# Designing a minibinder against a galectin-5-like protein

The target is a galectin-5-like protein from Laurasiatheria.

Target sequence: MTSTTQPGSVNPMETKKASARAAGLTLSLEENPYFTGIPGGLHPYKHIMVSGTVQHSAYRFHINLRSGTDIAFHLNPRFCDNTVVRNTLINGSWGHEERDLSGEMPFIPGQSFSVGIMCEEHRFKVEVDGQHLFDYKHRLKDLPTINVLEVVGDIQLSGIQK

Starting binder: MKNRKLTVEIVRKKKLTAEEIKAIGLKALKKLQPDAVVEYITPPKQSPEKKDGTYSAVIQFYYAADKPVNQ

Backbone model:
């Protein structure tokens, strides 16, 4: 029994949804988000590091690089099917999902991890524990506007470098 | 206190100004969580007109609160 942040998937994360639907109004509530600004936004060769420990009963978590309500880069490990979903949210619409990995699923319930995200001119290069995992071509290309790091879900954060 | 994020999606037949979107969102937040201390509000984003003639707007509130949300 599980939930996802993508359309077409269901079942809650530990995120508790409080819904009020009236006259075209939908509310969604997430508990325990971590967020922090990235002064000046992104630029080529900017490096972001996120360290934490996956909870023993983890269902999912995500790391977002945001430009306002848009998500330039959504990095979403899912433990029910051992995938790492990547996508971009622009004007409320998700693009196509990318799921390919260069190696094994690196996020293991109960284990610590370090995610490195290197912003290059045309892509993000992502490493986990020093091992390359995937590249992600920029879809939202105005890098300086990508100025918030957000982390939500079934991990315990231990460090952020931005 | 607990940190929370409220996403407010607003669908209307008319475009809204940024001020109107923020006001609708704040009213909804206050009703849901009267003790909310707002820490950050995302700039509102509104879609172009959709095929069904409506507009979709989104605004998000990052806030802290002590009490449970209202139902």
């Amino acid at each position: 029994m599980t939930s996802t942040t993508q359309p077409g998937s269901v079942n809650p994360m530990e995120t508790k949804k409080a819904s009020a639907r009236a006259a075209g109004l939908t509310l969604s509530l997430e508990e325990n988000p971590y967020f922090t600004g990235i002064p000046g936004g992104l630029h080529p060769y900017k490096h972001i590091m996120v360290s934490g420990t996956v909870q023993h009963s983890a269902y999912r978590f995500h790391i977002n690089l945001r430009s306002g309500t848009d998500i330039a880069f959504h990095l979403n490990p899912r433990f029910c099917d051992n995938t790492v979903v990547r996508n971009t949210l622009i004007n409320g619409s998700w693009g196509h999902e990318e799921r390919d990995l260069s190696g094994e699923m690196p996020f293991i319930p109960g284990q610590s991890f370090s995610v490195g995200i290197m912003c290059e001119e045309h892509r993000f290069k992502v490493e986990v524990d020093g091992q390359h995992l995937f590249d992600y071509k920029h879809r939202l290309k105005d890098l300086p506007t990508i100025n918030v790091l957000e982390v939500v879900g079934d991990i315990q954060l231990s460090g952020i470098q931005k | 206190m607990k940190n929370r994020k409220l996403t407010v999606e607003i669908v209307r037949k008319k475009k809204l100004t940024a001020e109107e979107i923020k006001a609708i969102g704040l009213k909804a937040l206050k009703k849901l969580q009267p003790d909310a201390v707002v820490e950050y509000i995302t700039p509102p984003k509104q879609s172009p007109e959709k095929k069904d003639g409506t507009y979709s707007a989104v605004i998000q509130f990052y806030y802290a609160a002590d009490k449970p949300v209202n139902q």

All structures and binding outcomes here are computer predictions based on a modelled interface, and none has been measured.

## Trial 1: Lys45→Arg + Gln60→Glu

The binder's loop residue Lys45 forms a salt bridge with the target's Asp70 and rests against Asn91, while Gln60, on its third strand, hydrogen-bonds to the target's Arg66. The pair of swaps is predicted to be beneficial and becomes the reference, the design to beat. Arg45 keeps the bridge and reaches the target's Ser67 backbone and Thr69; Glu60 pairs its charge with Arg66. Either could supply the gain.

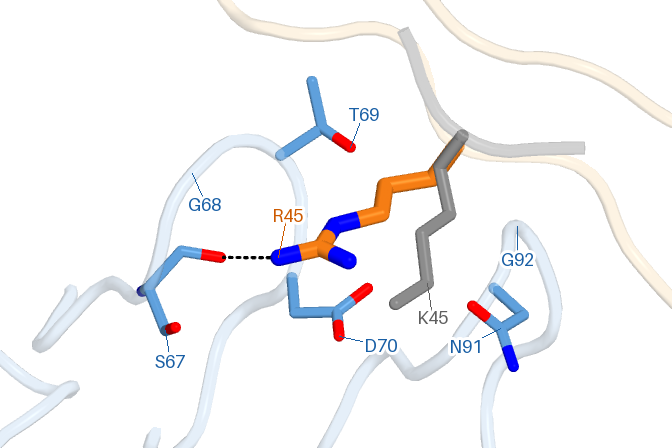
Lys45→Arg near Ser67, Thr69, Asp70 and Asn91, with the old side chain gray, the new one orange and target residues blue. Dashes in these pictures mark polar contacts in a single prediction; the text follows the consensus of the predictions, so the two can differ.

## Trial 2: Lys5→Asn

Lys5, on the binder's first strand, bridges the target's Glu30 and Glu150, despite Arg66 nearby. The swap is predicted to be severely damaging, leaving no reliable binding arrangement. A short, neutral amide probably cannot serve these two carboxylates.

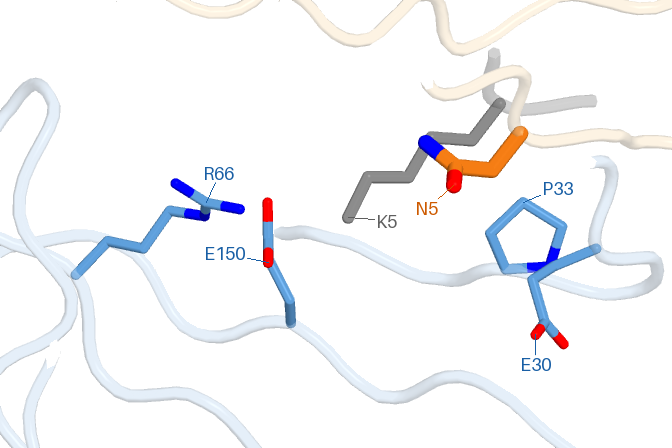
Lys5→Asn amid the target's Glu30, Pro33, Arg66 and Glu150.

## Trial 3: Val11→Thr

Val11, further along that strand, makes a backbone hydrogen bond with the target's Gly24. Threonine is predicted to be neutral and is not adopted. The bond persists, as expected with a similarly shaped side chain.

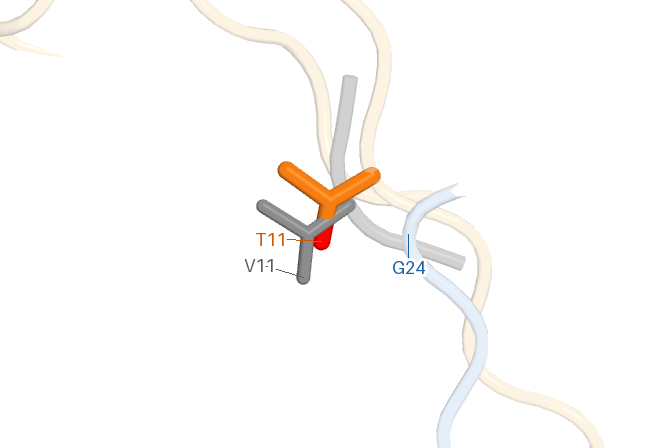
Val11→Thr beside the target's Gly24.

## Trial 4: Tyr62→Ala

On the third strand, Tyr62 lies against the target's Pro33 and Phe35 and hydrogen-bonds to Glu150. The variant scores far below the reference and cannot be placed with confidence. Losing both ring and hydroxyl is the likely cause.

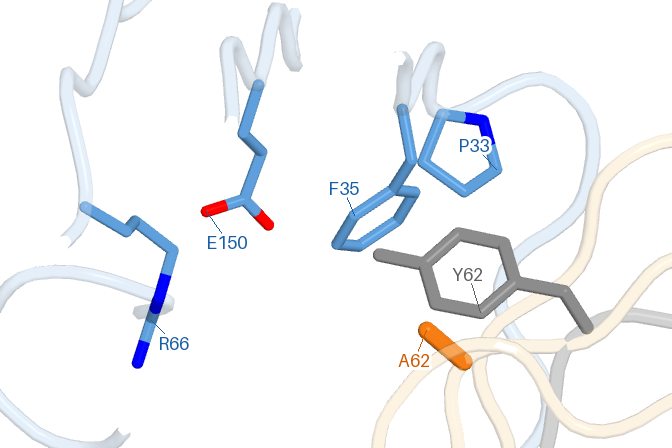
Tyr62→Ala with the target's Pro33, Phe35, Arg66 and Glu150.

## Trial 5: Arg4→His + Arg12→Ile + Pro43→Leu + Pro48→Gln

Arg4 touches the target's Leu29 and pairs with Glu31, Arg12 hydrogen-bonds to the target's Ala23 backbone, and the two loop prolines only graze the surface. Together the swaps are predicted to be highly deleterious, with the binder's position uncertain. Lost arginine contacts or a looser loop could be responsible.

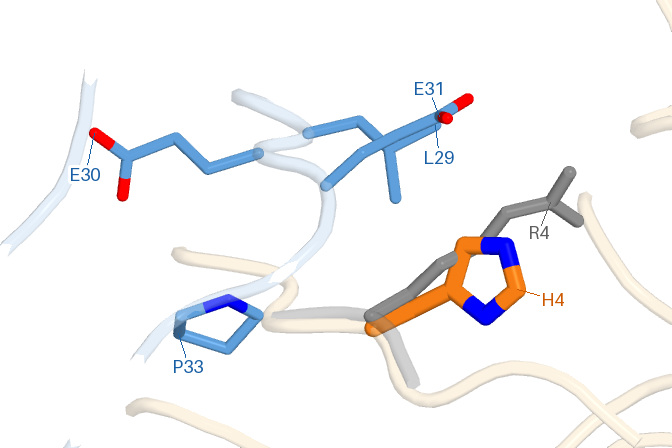
Arg4→His, overlaid on the earlier pose, near the target's Leu29 and Glu31.

## Trial 6: Thr7→Ser

Thr7, midway along the first strand, pairs through its backbone with the target's Ser28. Serine scores below the reference. The bond survives, so the contacts do not explain the drop; threonine's branched side chain may favor the strand conformation better.

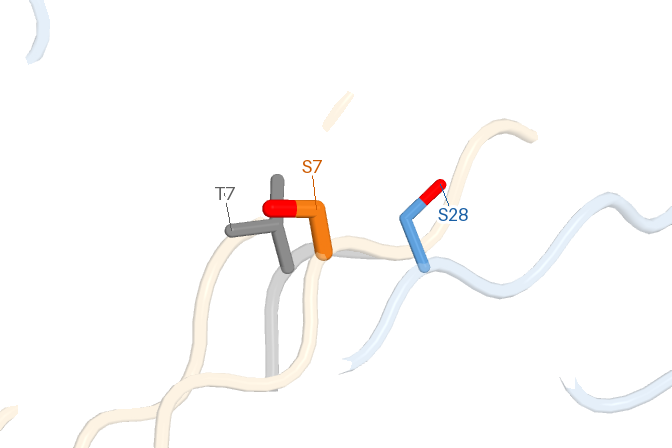
Thr7→Ser opposite the target's Ser28.

## Trial 7: Lys5→Gly

This swap removes the side chain bridging the target's Glu30 and Glu150. It is predicted to be very damaging, and no dependable complex emerges. Glycine adds flexibility, but the similar result with asparagine points to the missing positive charge.

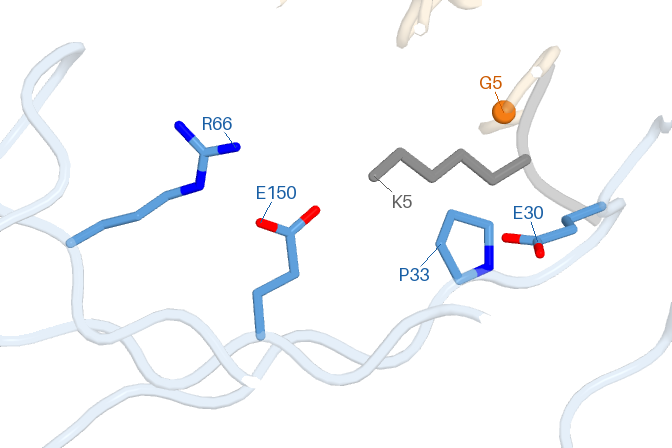
Lys5→Gly near the target's Glu30, Arg66 and Glu150.

## Trial 8: Val8→Ile + Arg45→His + Tyr62→Val + Tyr63→Phe

Val8 meets the target's Leu27, Arg45 its Asp70, Tyr62 its Phe35 and Glu150, and Tyr63 its Leu29. This combination scores far below the reference, without a convincing fit. Removing the Tyr62 ring is a suspect, given trial 4, though the others may contribute.

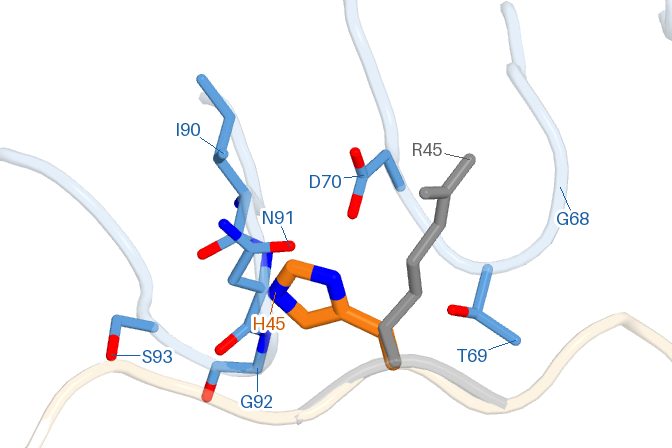
Arg45→His, overlaid on the earlier pose, near the target's Thr69, Asp70 and Asn91.

## Trial 9: Leu6→His + Ser56→Gly

Leu6 sits against the target's Leu29, and Ser56, on the third strand, just brushes its Asn91. The swaps are predicted to be strongly deleterious, and the docking becomes unreliable. Histidine may spoil a hydrophobic contact, or glycine may weaken the strand.

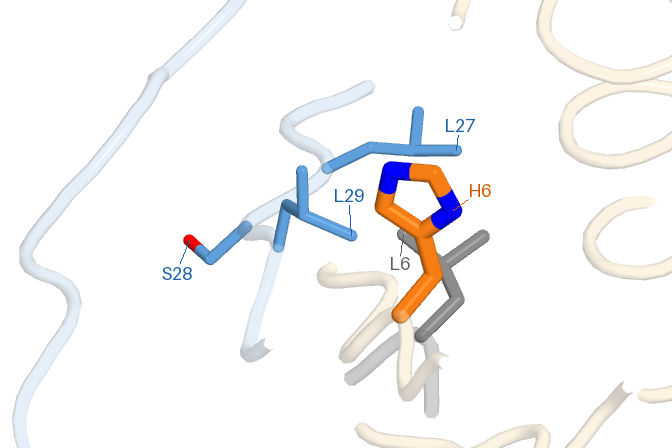
Leu6→His by the target's Leu27, Ser28 and Leu29.

## Trial 10: Glu60→Ile

Glu60 forms a salt bridge with the target's Arg66 and touches Thr69. Isoleucine is predicted to be advantageous and enters the reference. It keeps only the Thr69 contact. Elsewhere, the binder's Tyr40 reaches the target's Val148, and Arg45 trades its Asp70 bridge for a hydrogen bond to Thr69. A strand-favoring residue and slight repacking may outweigh the lost charge pairs.

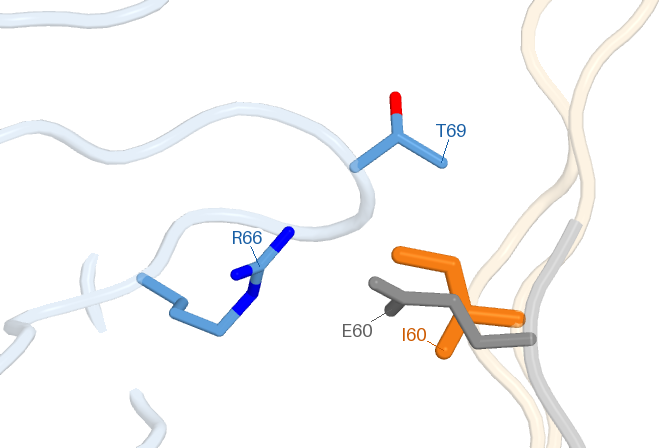
Glu60→Ile beside the target's Arg66 and Thr69.

## Trial 11: Arg12→Asp + Glu39→Asp + Arg45→Ile + Tyr62→Trp

Arg12 hydrogen-bonds to the target's Ala23, and Arg45 to its Thr69. Glu39, on the second strand, shares the target's Phe35 with Tyr62, which also bonds to Arg66 and Glu150. The variant scores well below the reference. Asp39 and Trp62 still reach Phe35, but the hydrogen bonds to Ala23, Thr69 and Arg66 disappear, plausibly a cumulative cost.

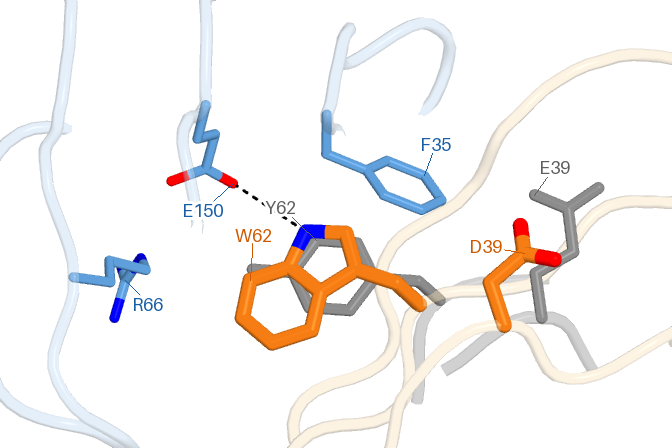
Tyr62→Trp and Glu39→Asp around the target's Phe35, Arg66 and Glu150.

## Trial 12: Ile60→Glu + Tyr63→Phe

These third-strand residues touch the target's Thr69 and Leu29, respectively. Changing both is predicted to be heavily damaging. Glu60 regains the bridge to the target's Arg66, and Phe63 still meets Leu29. Since glutamate served reasonably before, suspicion falls on the missing tyrosine hydroxyl.

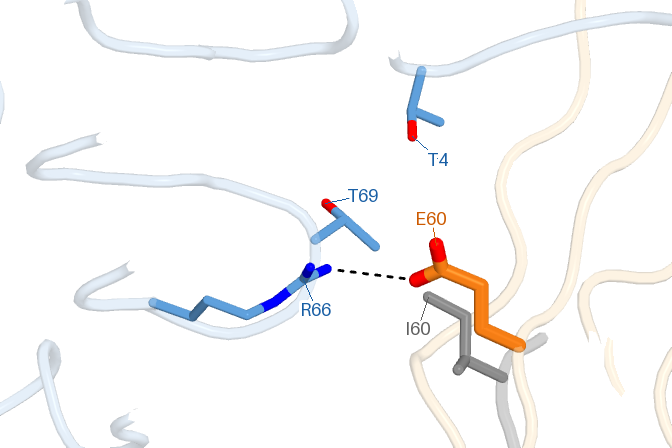
Ile60→Glu with the target's Thr4, Arg66 and Thr69.

## Trial 13: Leu6→Val + Val8→Met + Arg12→Leu + Arg45→Gln

Leu6 and Val8 cover the target's Leu29 and Leu27, while the arginines bond to its Ala23 and Thr69. The result falls far below the reference. Val6 shifts to Leu27, Leu12 loses the hydrogen bond, and Gln45 bonds to the target's Asn91 instead. The binder's Ala28 and Tyr63 also leave Leu27 and Leu29, suggesting a poorer hydrophobic fit.

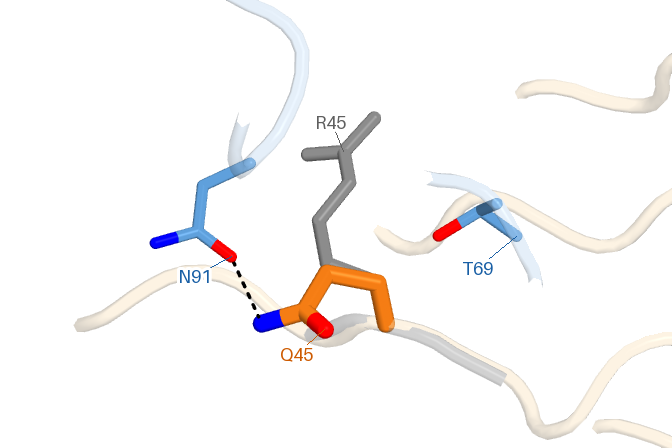
Arg45→Gln near the target's Thr69 and Asn91, with the old binder overlaid on the new pose.

## Trial 14: Glu9→Gln + Ile24→Leu + Ala28→Ser + Tyr40→Glu

Glu9 pairs through its backbone with the target's Thr26. From the binder's helix, Ile24 skims the target's Leu25 and Ala28 touches Leu27; Tyr40 meets its Val148. The set is predicted to be very deleterious, with no trustworthy placement. Polar groups at two nonpolar contacts offer one explanation.

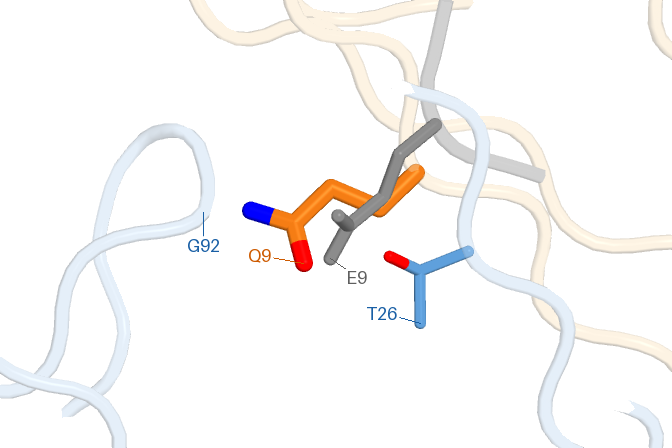
Glu9→Gln near the target's Thr26 and Gly92.

## Trial 15: Glu39→Met + Ile60→Gln

Glu39 lies against the target's Phe35, and Ile60 against its Thr69. This pair scores below the reference. Both contacts persist and Gln60 bonds to the target's Arg66, but Arg45 loses its Thr69 hydrogen bond and Tyr62 its packing against the target's Glu150. Those indirect losses may explain the decline.

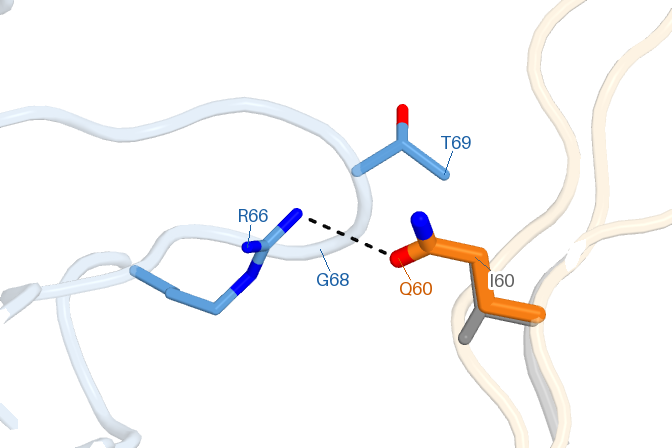
Ile60→Gln by the target's Arg66, Gly68 and Thr69.

## Trial 16: Val11→Thr + Glu39→Leu + Gln46→Leu + Ile60→Glu

Val11, Glu39 and Ile60 meet the target's Gly24, Phe35 and Thr69, respectively; Gln46, in a loop, has no lasting contact. The combination is predicted to be beneficial, and all four swaps join the reference. Glu60 restores the bridge to the target's Arg66, Leu39 offers Phe35 a nonpolar partner, Thr11 keeps its backbone bond, and Leu46 stays unengaged. Glutamate trailed isoleucine in trial 10, so the accompanying swaps probably matter, though none is isolated here.

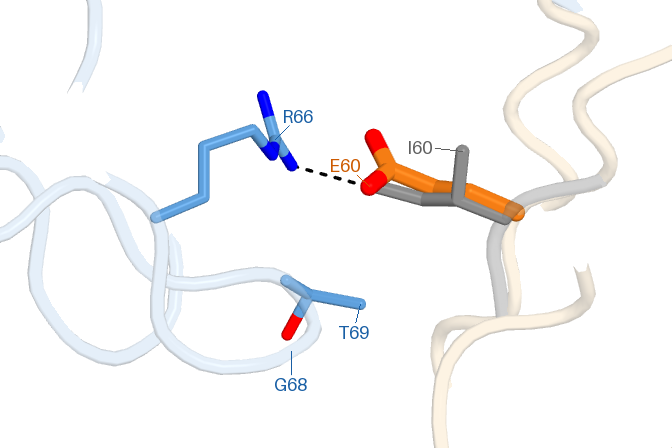
Ile60→Glu alongside the target's Arg66, Gly68 and Thr69.

## Trial 17: Tyr63→Phe

Tyr63 rests against the target's Leu29, and this swap removes only its hydroxyl. The predicted effect is sharply damaging. Phe63 keeps the contact, so the interface offers no explanation; the hydroxyl may support the binder's own structure. This swap could account for much of the loss in trial 12.

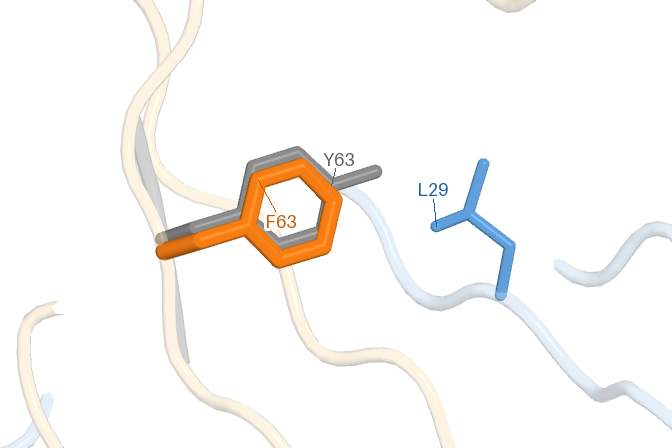
Tyr63→Phe against the target's Leu29.

## Trial 18: Arg4→Lys + Ile10→Lys + Glu60→Ile + Tyr63→Phe

Arg4 and Glu60 form salt bridges with the target's Glu31 and Arg66, while Ile10 and Tyr63 touch its Leu25 and Leu29. The variant scores far below the reference, and its binding mode is unresolved. Phe63 may be enough to explain the drop, obscuring the other swaps' effects.

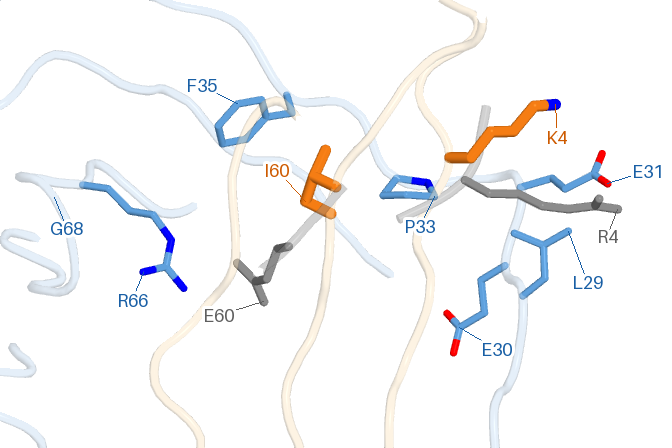
Arg4→Lys and Glu60→Ile with the target's Leu29, Glu31, Phe35 and Arg66.

## Trial 19: Ile10→Lys + Ile59→Gln + Glu60→Ile + Tyr63→Phe

Ile10, Glu60 and Tyr63 engage the target's Leu25, Arg66 and Leu29, while Ile59, on the third strand, makes no consistent contact. These swaps are predicted to be severely deleterious, yielding no credible complex. Phe63 is again a suspect, and a charge beside Leu25 may add to the cost.

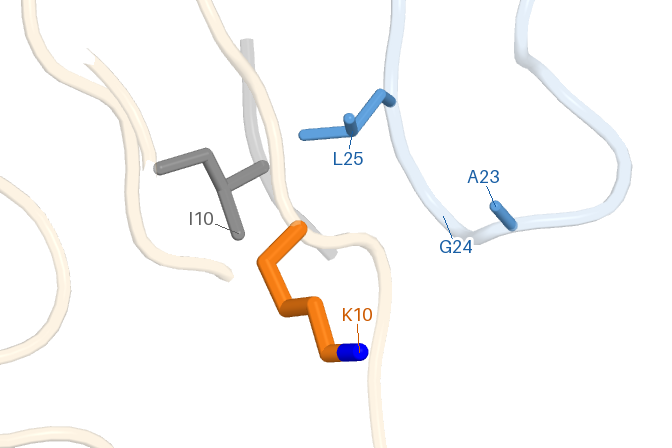
Ile10→Lys, overlaid on the earlier pose, near the target's Ala23, Gly24 and Leu25.

## The final design and what the target wants

The best design comes from trial 16. It carries Val11→Thr + Glu39→Leu + Lys45→Arg + Gln46→Leu + Gln60→Glu and scores far above the start, with a confidently modelled interface.

Final binder: MKNRKLTVEITRKKKLTAEEIKAIGLKALKKLQPDAVVLYITPPRLSPEKKDGTYSAVIEFYYAADKPVNQ

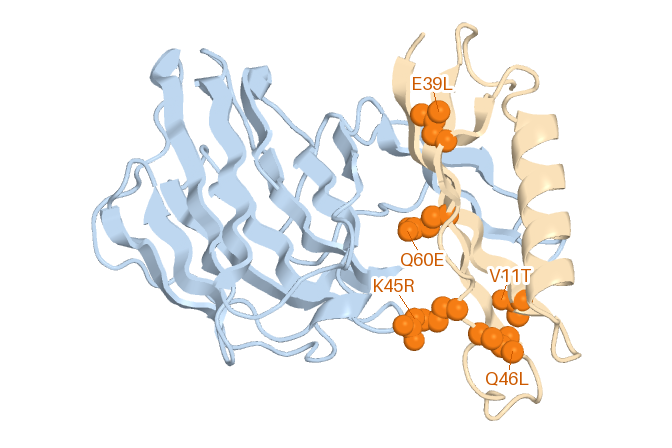
The final complex, with the target pale blue, the binder pale orange and side chains changed from the start as orange spheres.

The predictions favor a binder strand paired backbone to backbone along the target's Gly24 to Asn32, with threonine preferred to serine at binder position 7. Nonpolar Leu6, Val8 and Ile10 cover the target's Leu29, Leu27 and Leu25, although these positions were changed only in combinations.

The clearest requirements are a long, positive side chain at binder position 5, facing the target's Glu30 and Glu150; tyrosine at 62, reaching its Phe35, Arg66 and Glu150; and tyrosine at 63, beside its Leu29. The best design also pairs Arg4 and Arg45 with the target's Glu31 and Asp70, and sets Leu39 against its Phe35. Position 60 accepts glutamate or isoleucine depending on context, and position 11 valine or threonine.

The predictions argue against neutralizing Lys5, truncating Tyr62 or removing the Tyr63 hydroxyl and, less conclusively, against putting polar groups into the hydrophobic contacts.